Student: The target is a bacterial type II toxin-antitoxin system HicB family antitoxin: MHAVVTQDRRWYVAECLEIAVVTQGRTLDELITNLRDAIALHLEGEDPATTGVVADPRVSLTYEVTARIG

The starting binder is a nanobody, numbered sequentially along its chain: QVQLQESGGGLVQAGGSLTLSCAVSGLTDDNYTMGWFRQAPGKEREFVAAIIWNIGYPYYTDSVKGRFTISRDNAKNTVFLQMNSLKPEDTAVYYCAAERLVGNYFIGKPSAVDYWGQGTQVTVSS

Co-folded model of the target and the binder:
Amino acid sequence: MHAVVTQDRRWYVAECLEIAVVTQGRTLDELITNLRDAIALHLEGEDPATTGVVADPRVSLTYEVTARIG
Amino acid sequence: QVQLQESGGGLVQAGGSLTLSCAVSGLTDDNYTMGWFRQAPGKEREFVAAIIWNIGYPYYTDSVKGRFTISRDNAKNTVFLQMNSLKPEDTAVYYCAAERLVGNYFIGKPSAVDYWGQGTQVTVSS
Repeated sequence: MHAVVTQDRRWYVAECLEIAVVTQGRTLDELITNLRDAIALHLEGEDPATTGVVADPRVSLTYEVTARIG
Repeated sequence: QVQLQESGGGLVQAGGSLTLSCAVSGLTDDNYTMGWFRQAPGKEREFVAAIIWNIGYPYYTDSVKGRFTISRDNAKNTVFLQMNSLKPEDTAVYYCAAERLVGNYFIGKPSAVDYWGQGTQVTVSS
């Protein structure tokens, strides 16, 4: 699963590509925490933990920054 | 209490444009994401576009990127969806939606929506 991170003024924003999830945070750590929670809630509807194991999807984050070239 | 009223739907030819409006009343704070879902006959309601109210960040489903623009007018508590380059597959009932922000995120599922509008029909003829 993929999320693209942008910085919008004082906020970081993450948009998922595969599902309709968008999250924000003041720091990248807060953003990642919120993103994990939002993805879990969006994927709600999995069978109850009757098997005792539910595989969490891996999430790749992309955050492009500009390298200034003189 | 919280009420959402859509307007602007109608019949338009393919390649045409429409602007949908959603008047919002009864909200006591700005901790919401406002947006649009749509439902074609015989299909499930699907996410179209949303705007995170407190920071004004727009988000779109892939099929409408570059063609639709969501915006807001804070002074009038109104959300707009500008729909350009309309295609027959855009034909649906469009619903205004509000979802309370939980942990600073938006979840674009119908089950996560707290308030719905009545819906407005958009028909795109080929």

Where do they meet?

Tutor: The nanobody's CDR2 and CDR3 loops meet target strands carrying Glu15 and Val22 to Gln24, the loop residue Ala20, and a helix spanning Asn34 to His42. All structures and outcomes here are computed, not measured.

Student: Binder Gly103 in CDR3 hydrogen-bonds through its backbone to target Asn34. Is Gly103 to Arg a predicted downgrade?

Tutor: No, essentially a lateral move, so the start remains the current lead. Arginine only grazes Asn34, and binder Tyr57 stops resting against target Glu15.

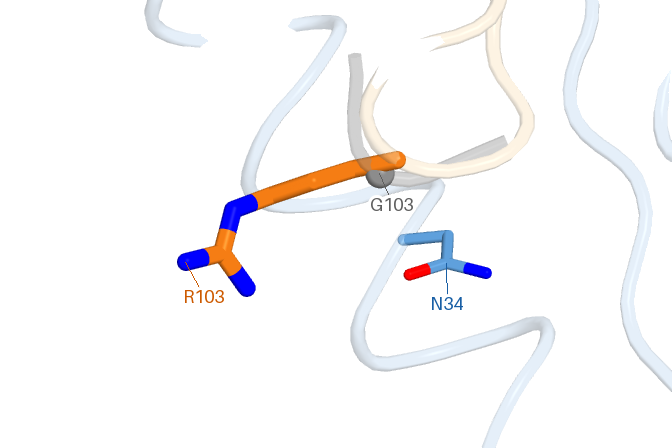
Gly103 to Arg near target Asn34, with old side chains gray, new ones orange and target residues blue. Each close-up shows one of several predicted models, with close polar atoms joined by dashes; a bond that most other predictions lack is treated as absent in the text.

Student: In CDR3, Tyr105 and Ile107 lie against the target helix, while Lys109 hydrogen-bonds to the target's His42 and Glu44 backbone. Do Tyr105 to Phe, Ile107 to His and Lys109 to His strengthen predicted binding?

Tutor: No, it weakens, and no reliable pose emerges. Polar histidine may suit target Ala38 and Leu41 poorly, but no mutation is isolated.

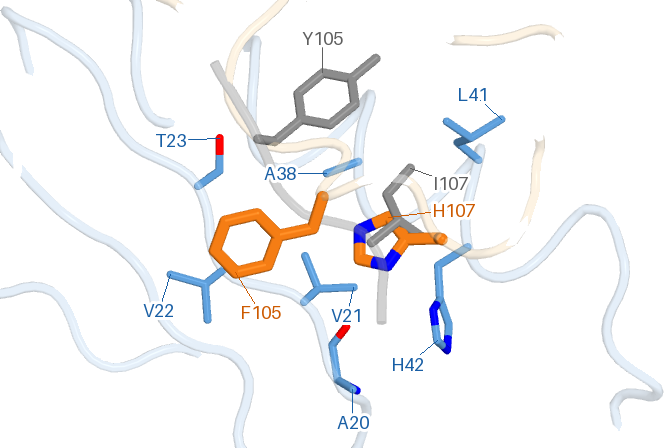
Ile107 to His and Tyr105 to Phe near target Ala38, Leu41 and His42.

Student: Binder Ile52 brushes target Val22 and Gln24, Tyr59 hydrogen-bonds to the target's Cys16 and Ile19 backbone, and Phe106 pairs backbones with Val22. Ile52 to Pro, Tyr59 to Leu and Phe106 to Ile: keep or toss?

Tutor: Toss; predicted binding worsens, with no dependable placement. Leucine cannot make tyrosine's side-chain hydrogen bonds, and proline may distort CDR2.

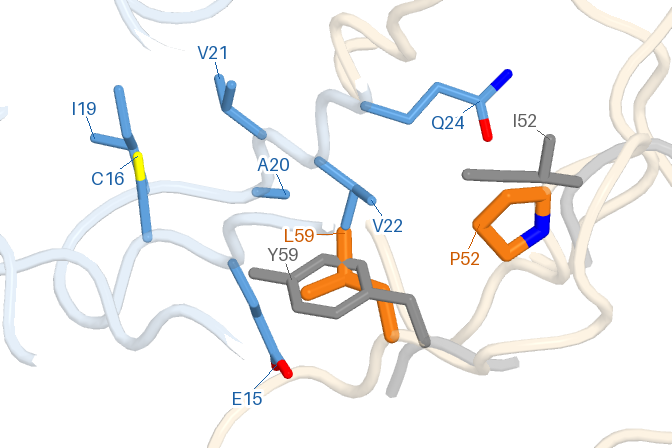
Tyr59 to Leu and Ile52 to Pro near target Cys16, Ile19 and Val22.

Student: Binder Tyr59 also leans on target Glu15, Ala20 and Val22. Suppose Tyr59 to Asp were present alone. Would the binder be poorer?

Tutor: Yes, it is predicted to be poorer, and its position is uncertain. Aspartate is short and probably repelled by Glu15.

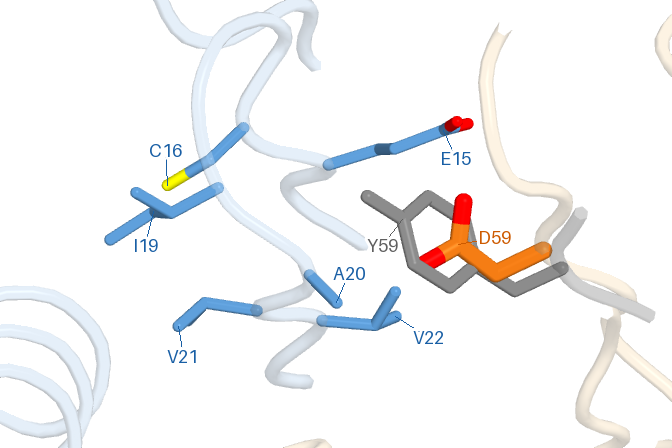
Tyr59 to Asp near target Glu15, Ala20 and Val22.

Student: Binder Tyr57 covers target Val13 and Val22 and hydrogen-bonds to Glu15; Ile107 and Lys109 meet target His42. What is the impact of Tyr57 to Gly, Ile107 to Leu and Lys109 to Val?

Tutor: Predicted binding strength decreases, without a trustworthy complex. Losing both the ring and lysine's amine plausibly costs packing and hydrogen bonds.

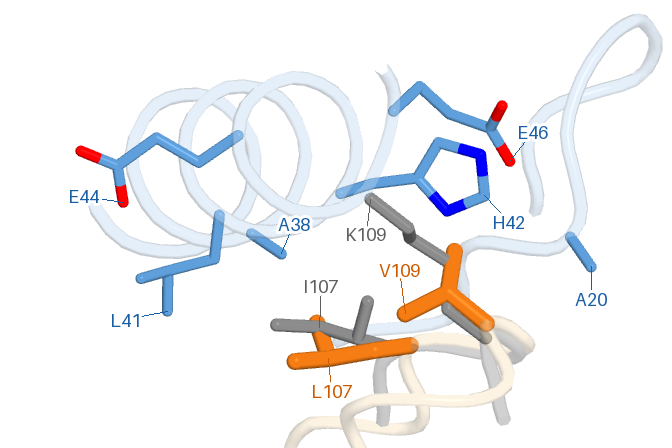
Ile107 to Leu and Lys109 to Val near target Leu41, His42 and Glu44.

Student: Binder Ile55 rests on target Trp11, while Gly103 and Phe106 bond through their backbones. Are Ile55 to Thr, Gly103 to Tyr and Phe106 to Ile a downgrade?

Tutor: Yes, a predicted downgrade, with no settled pose. Both candidates carrying Ile106 lose, though neither isolates it.

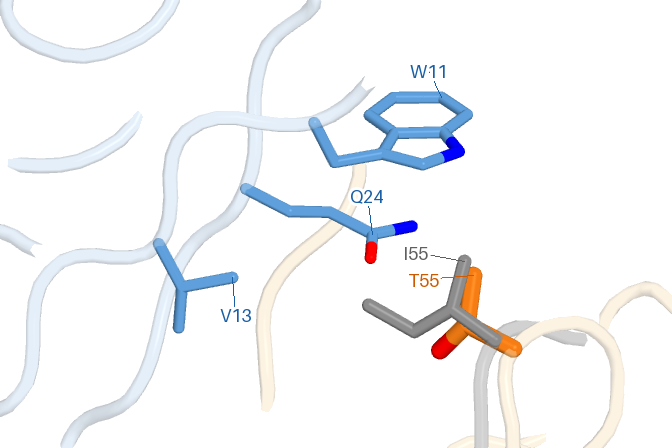
Ile55 to Thr near target Trp11, Val13 and Gln24.

Student: Binder Ile55 touches target Trp11, Tyr105 spans Thr23 and the helix, and Phe106 pairs with Val22. Do Ile55 to Met, Tyr105 to His and Phe106 to Met strengthen binding?

Tutor: No, predicted binding gets weaker, and the arrangement is unclear. Histidine may be too polar for target Ala38 and Leu41, or position 106 may need its ring.

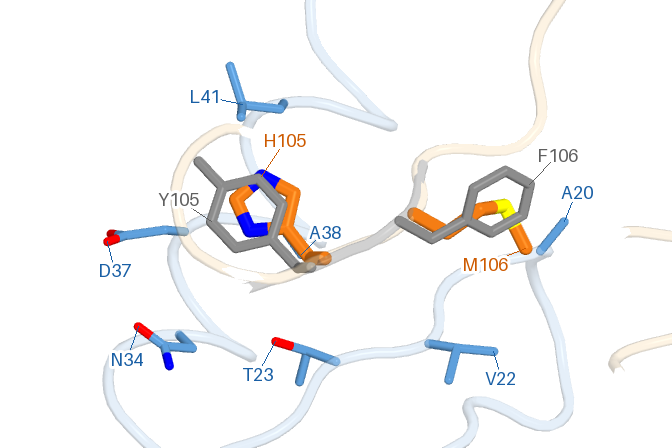
Tyr105 to His and Phe106 to Met near target Val22, Ala38 and Leu41.

Student: Again, binder Ile55 meets target Trp11, Tyr59 meets Glu15, and Phe106 meets Val22. Ile55 to Glu, Tyr59 to Lys and Phe106 to Tyr: keep or toss?

Tutor: Keep; predicted binding improves, making this the current lead. Lys59 forms a salt bridge with Glu15 and retains the bond to Cys16. Tyr106 adds contact with target Ala20, binder Trp53 settles onto Val22 to Gln24, and Glu55 has no steady partner. Binder Gly103 and Gly108 lose their backbone bonds. Charge pairing plausibly helps, given the aspartate result, but three mutations share the credit.

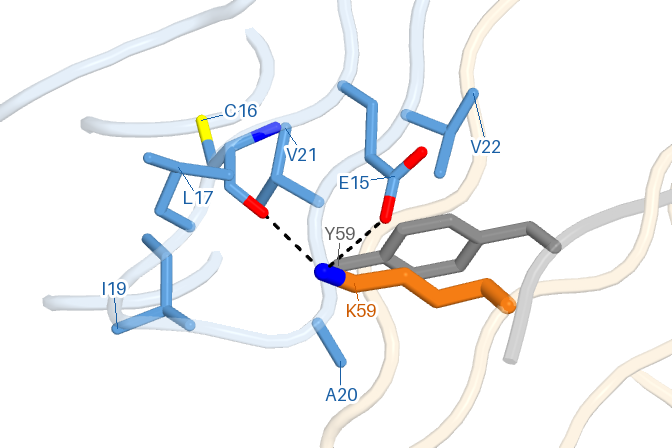
Tyr59 to Lys near target Glu15, Cys16 and Val22.

Student: Binder Gly108 now only skims target Ala20 and His42. Suppose Gly108 to Arg were present. Would binding be poorer?

Tutor: Yes, far poorer in the prediction, with no credible pose. The gap probably leaves little room for a side chain.

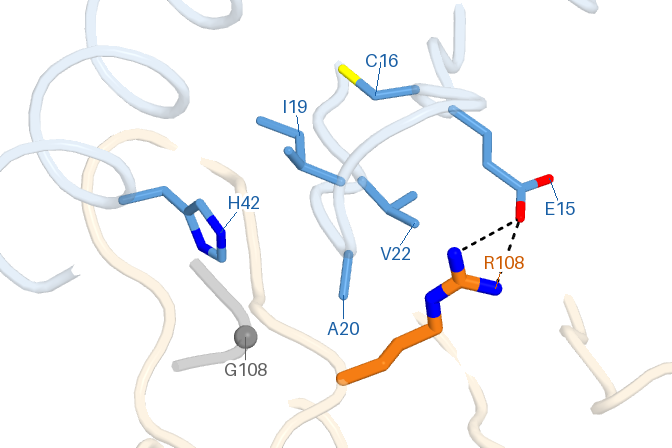
Gly108 to Arg near target Ala20 and His42.

Student: Binder Asn54 has no steady partner, Tyr105 lies along the target helix, and Ile107 touches Leu41 and His42. What is the impact of Asn54 to Thr, Tyr105 to Met and Ile107 to Val?

Tutor: Predicted binding strength increases, and this becomes the current lead. Met105 keeps tyrosine's contacts except target Asn34, Val107 keeps isoleucine's, and Thr54 stays unengaged. Binder Trp53 gains target Val13. Slimmer hydrophobic side chains may fit better, though the contacts don't clearly explain the gain.

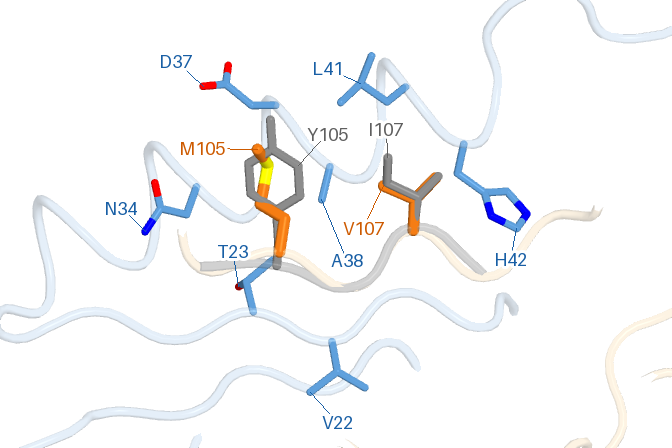
Tyr105 to Met and Ile107 to Val near target Thr23, Ala38 and Leu41.

Student: Binder Asn104 touches target Trp11 and hydrogen-bonds to Gln24 through both backbone and side chain. Is Asn104 to Tyr a downgrade?

Tutor: Yes, a large predicted downgrade, leaving the pose unresolved. A bulky ring probably cannot reproduce the small amide's bonding.

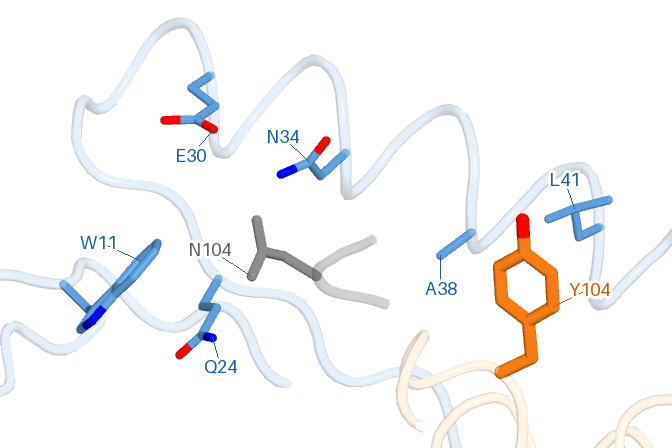
Asn104 to Tyr, overlaid on the earlier pose, near target Trp11 and Gln24.

Student: Binder Gly108 still skims target Ala20 and His42. Does Gly108 to Arg strengthen binding in this lead?

Tutor: No, predicted binding gets far weaker, again without a reliable pose. The slimmer neighbors apparently make no room.

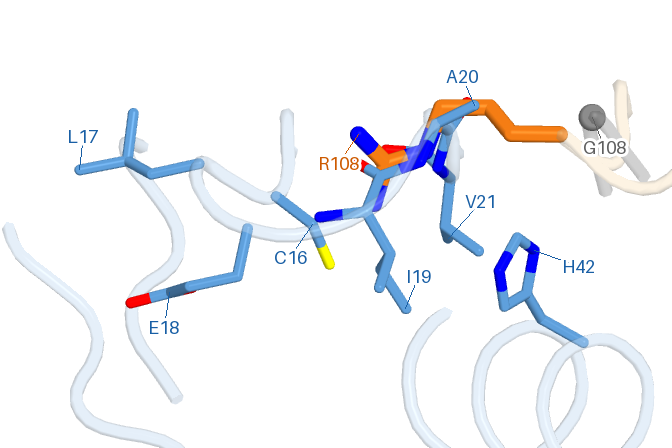
Gly108 to Arg, overlaid on the earlier pose, near target Ala20 and His42.

Student: Binder Ala112 in CDR3 has no lasting target contact. Ala112 to Leu: keep or toss?

Tutor: Keep; predicted binding improves, giving a new current lead. Leu112 reaches target Leu41, probably burying more hydrophobic surface. Binder Val107 gains Ala38 and Gly108 regains its backbone bond to Ala20, although Met105 leaves Leu41, Tyr106 leaves Ala20, and Val107 loses a backbone bond to His42.

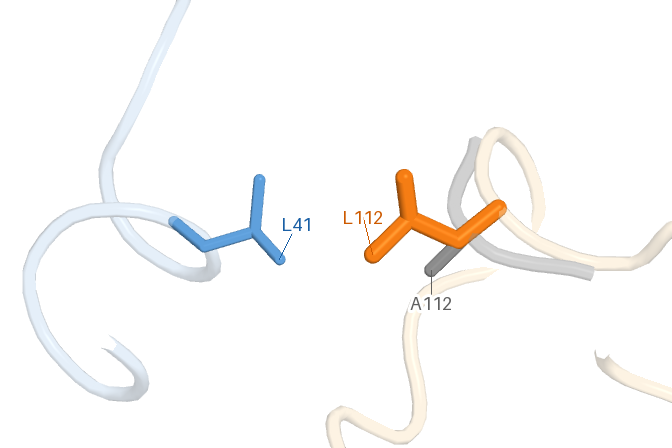
Ala112 to Leu beside target Leu41.

Student: Binder Trp53 covers target Val13 and Val22 to Gln24, Glu55 grazes Arg9, and Tyr57 touches both valines and Glu15. Suppose Trp53 to Tyr, Glu55 to Gln and Tyr57 to Gln were present. Would binding be poorer?

Tutor: Yes, far poorer by prediction, with no convincing placement. Reduced aromatic cover over the strands is a likely cause.

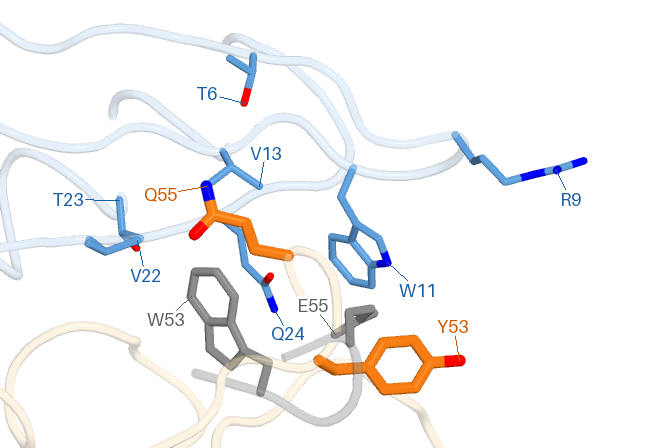
Trp53 to Tyr and Glu55 to Gln near target Arg9, Val13 and Val22.

Student: Binder Val107 and Leu112 share target Leu41, and Gly108 pairs with Ala20. What is the impact of Val107 to Ala, Gly108 to Lys and Leu112 to Arg?

Tutor: Predicted binding strength decreases sharply, and no pose is dependable. These mutations probably sacrifice hydrophobic contact while crowding position 108.

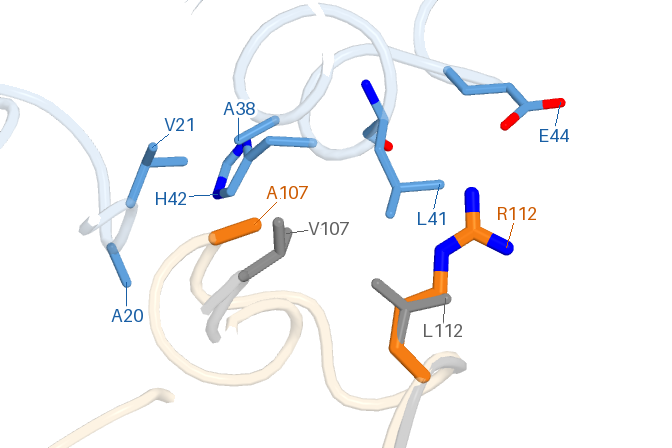
Val107 to Ala and Leu112 to Arg, overlaid on the earlier pose, near target Ala38 and Leu41.

Student: Binder Glu55 grazes target Arg9, Met105 touches Thr23, Asp37 and Ala38, and Gly108 bonds to Ala20. Are Glu55 to Ile, Met105 to Ile and Gly108 to Leu a downgrade?

Tutor: Yes, a large predicted downgrade. Ile55 makes only glancing contacts, Ile105 trades Asp37 for Asn34, and Leu108 presses on Ala20 while keeping the backbone bond. Binder Tyr106 gains contacts along target Val22 to Gln24 as Trp53 loses them. Bulk at 108 may shift the loop, though it isn't isolated.

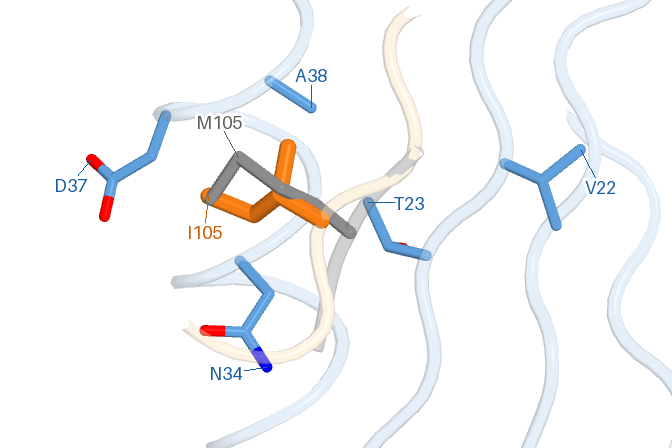
Met105 to Ile near target Thr23, Asn34 and Ala38.

Student: Which design is best overall?

Tutor: The lead that added Leu112: QVQLQESGGGLVQAGGSLTLSCAVSGLTDDNYTMGWFRQAPGKEREFVAAIIWTEGYPKYTDSVKGRFTISRDNAKNTVFLQMNSLKPEDTAVYYCAAERLVGNMYVGKPSLVDYWGQGTQVTVSS

It is predicted to bind far better than the start, with moderate confidence in its interface.

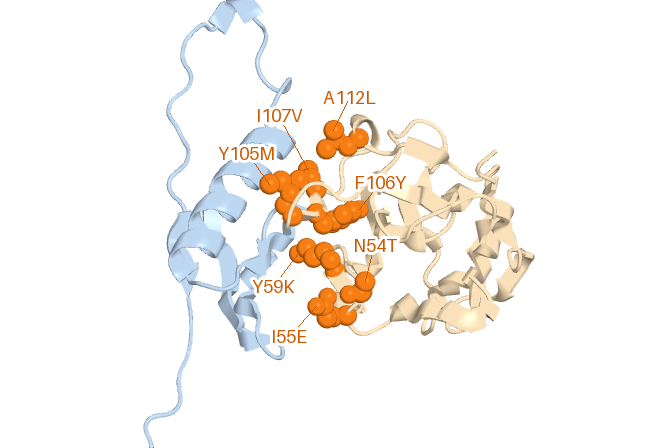
The final complex, target pale blue and binder pale orange, with side chains that differ from the start as orange spheres.

Student: What does this target want from a binder?

Tutor: The predictions favor CDR3 pairing backbones with target Gln24, Val22 and Ala20, using a small amide at binder position 104, a ring at 106 and glycine at 108. They favor hydrophobic Met105, Val107 and Leu112 against the target helix around Ala38 and Leu41, with Lys109 bonding to the backbone at its end. Over the target strands, they favor aromatic Trp53 and Tyr57, with Lys59 facing Glu15. Many of these preferences rest on combined mutations. The clearest things to avoid are aspartate at 59, tyrosine at 104 and bulk at 108.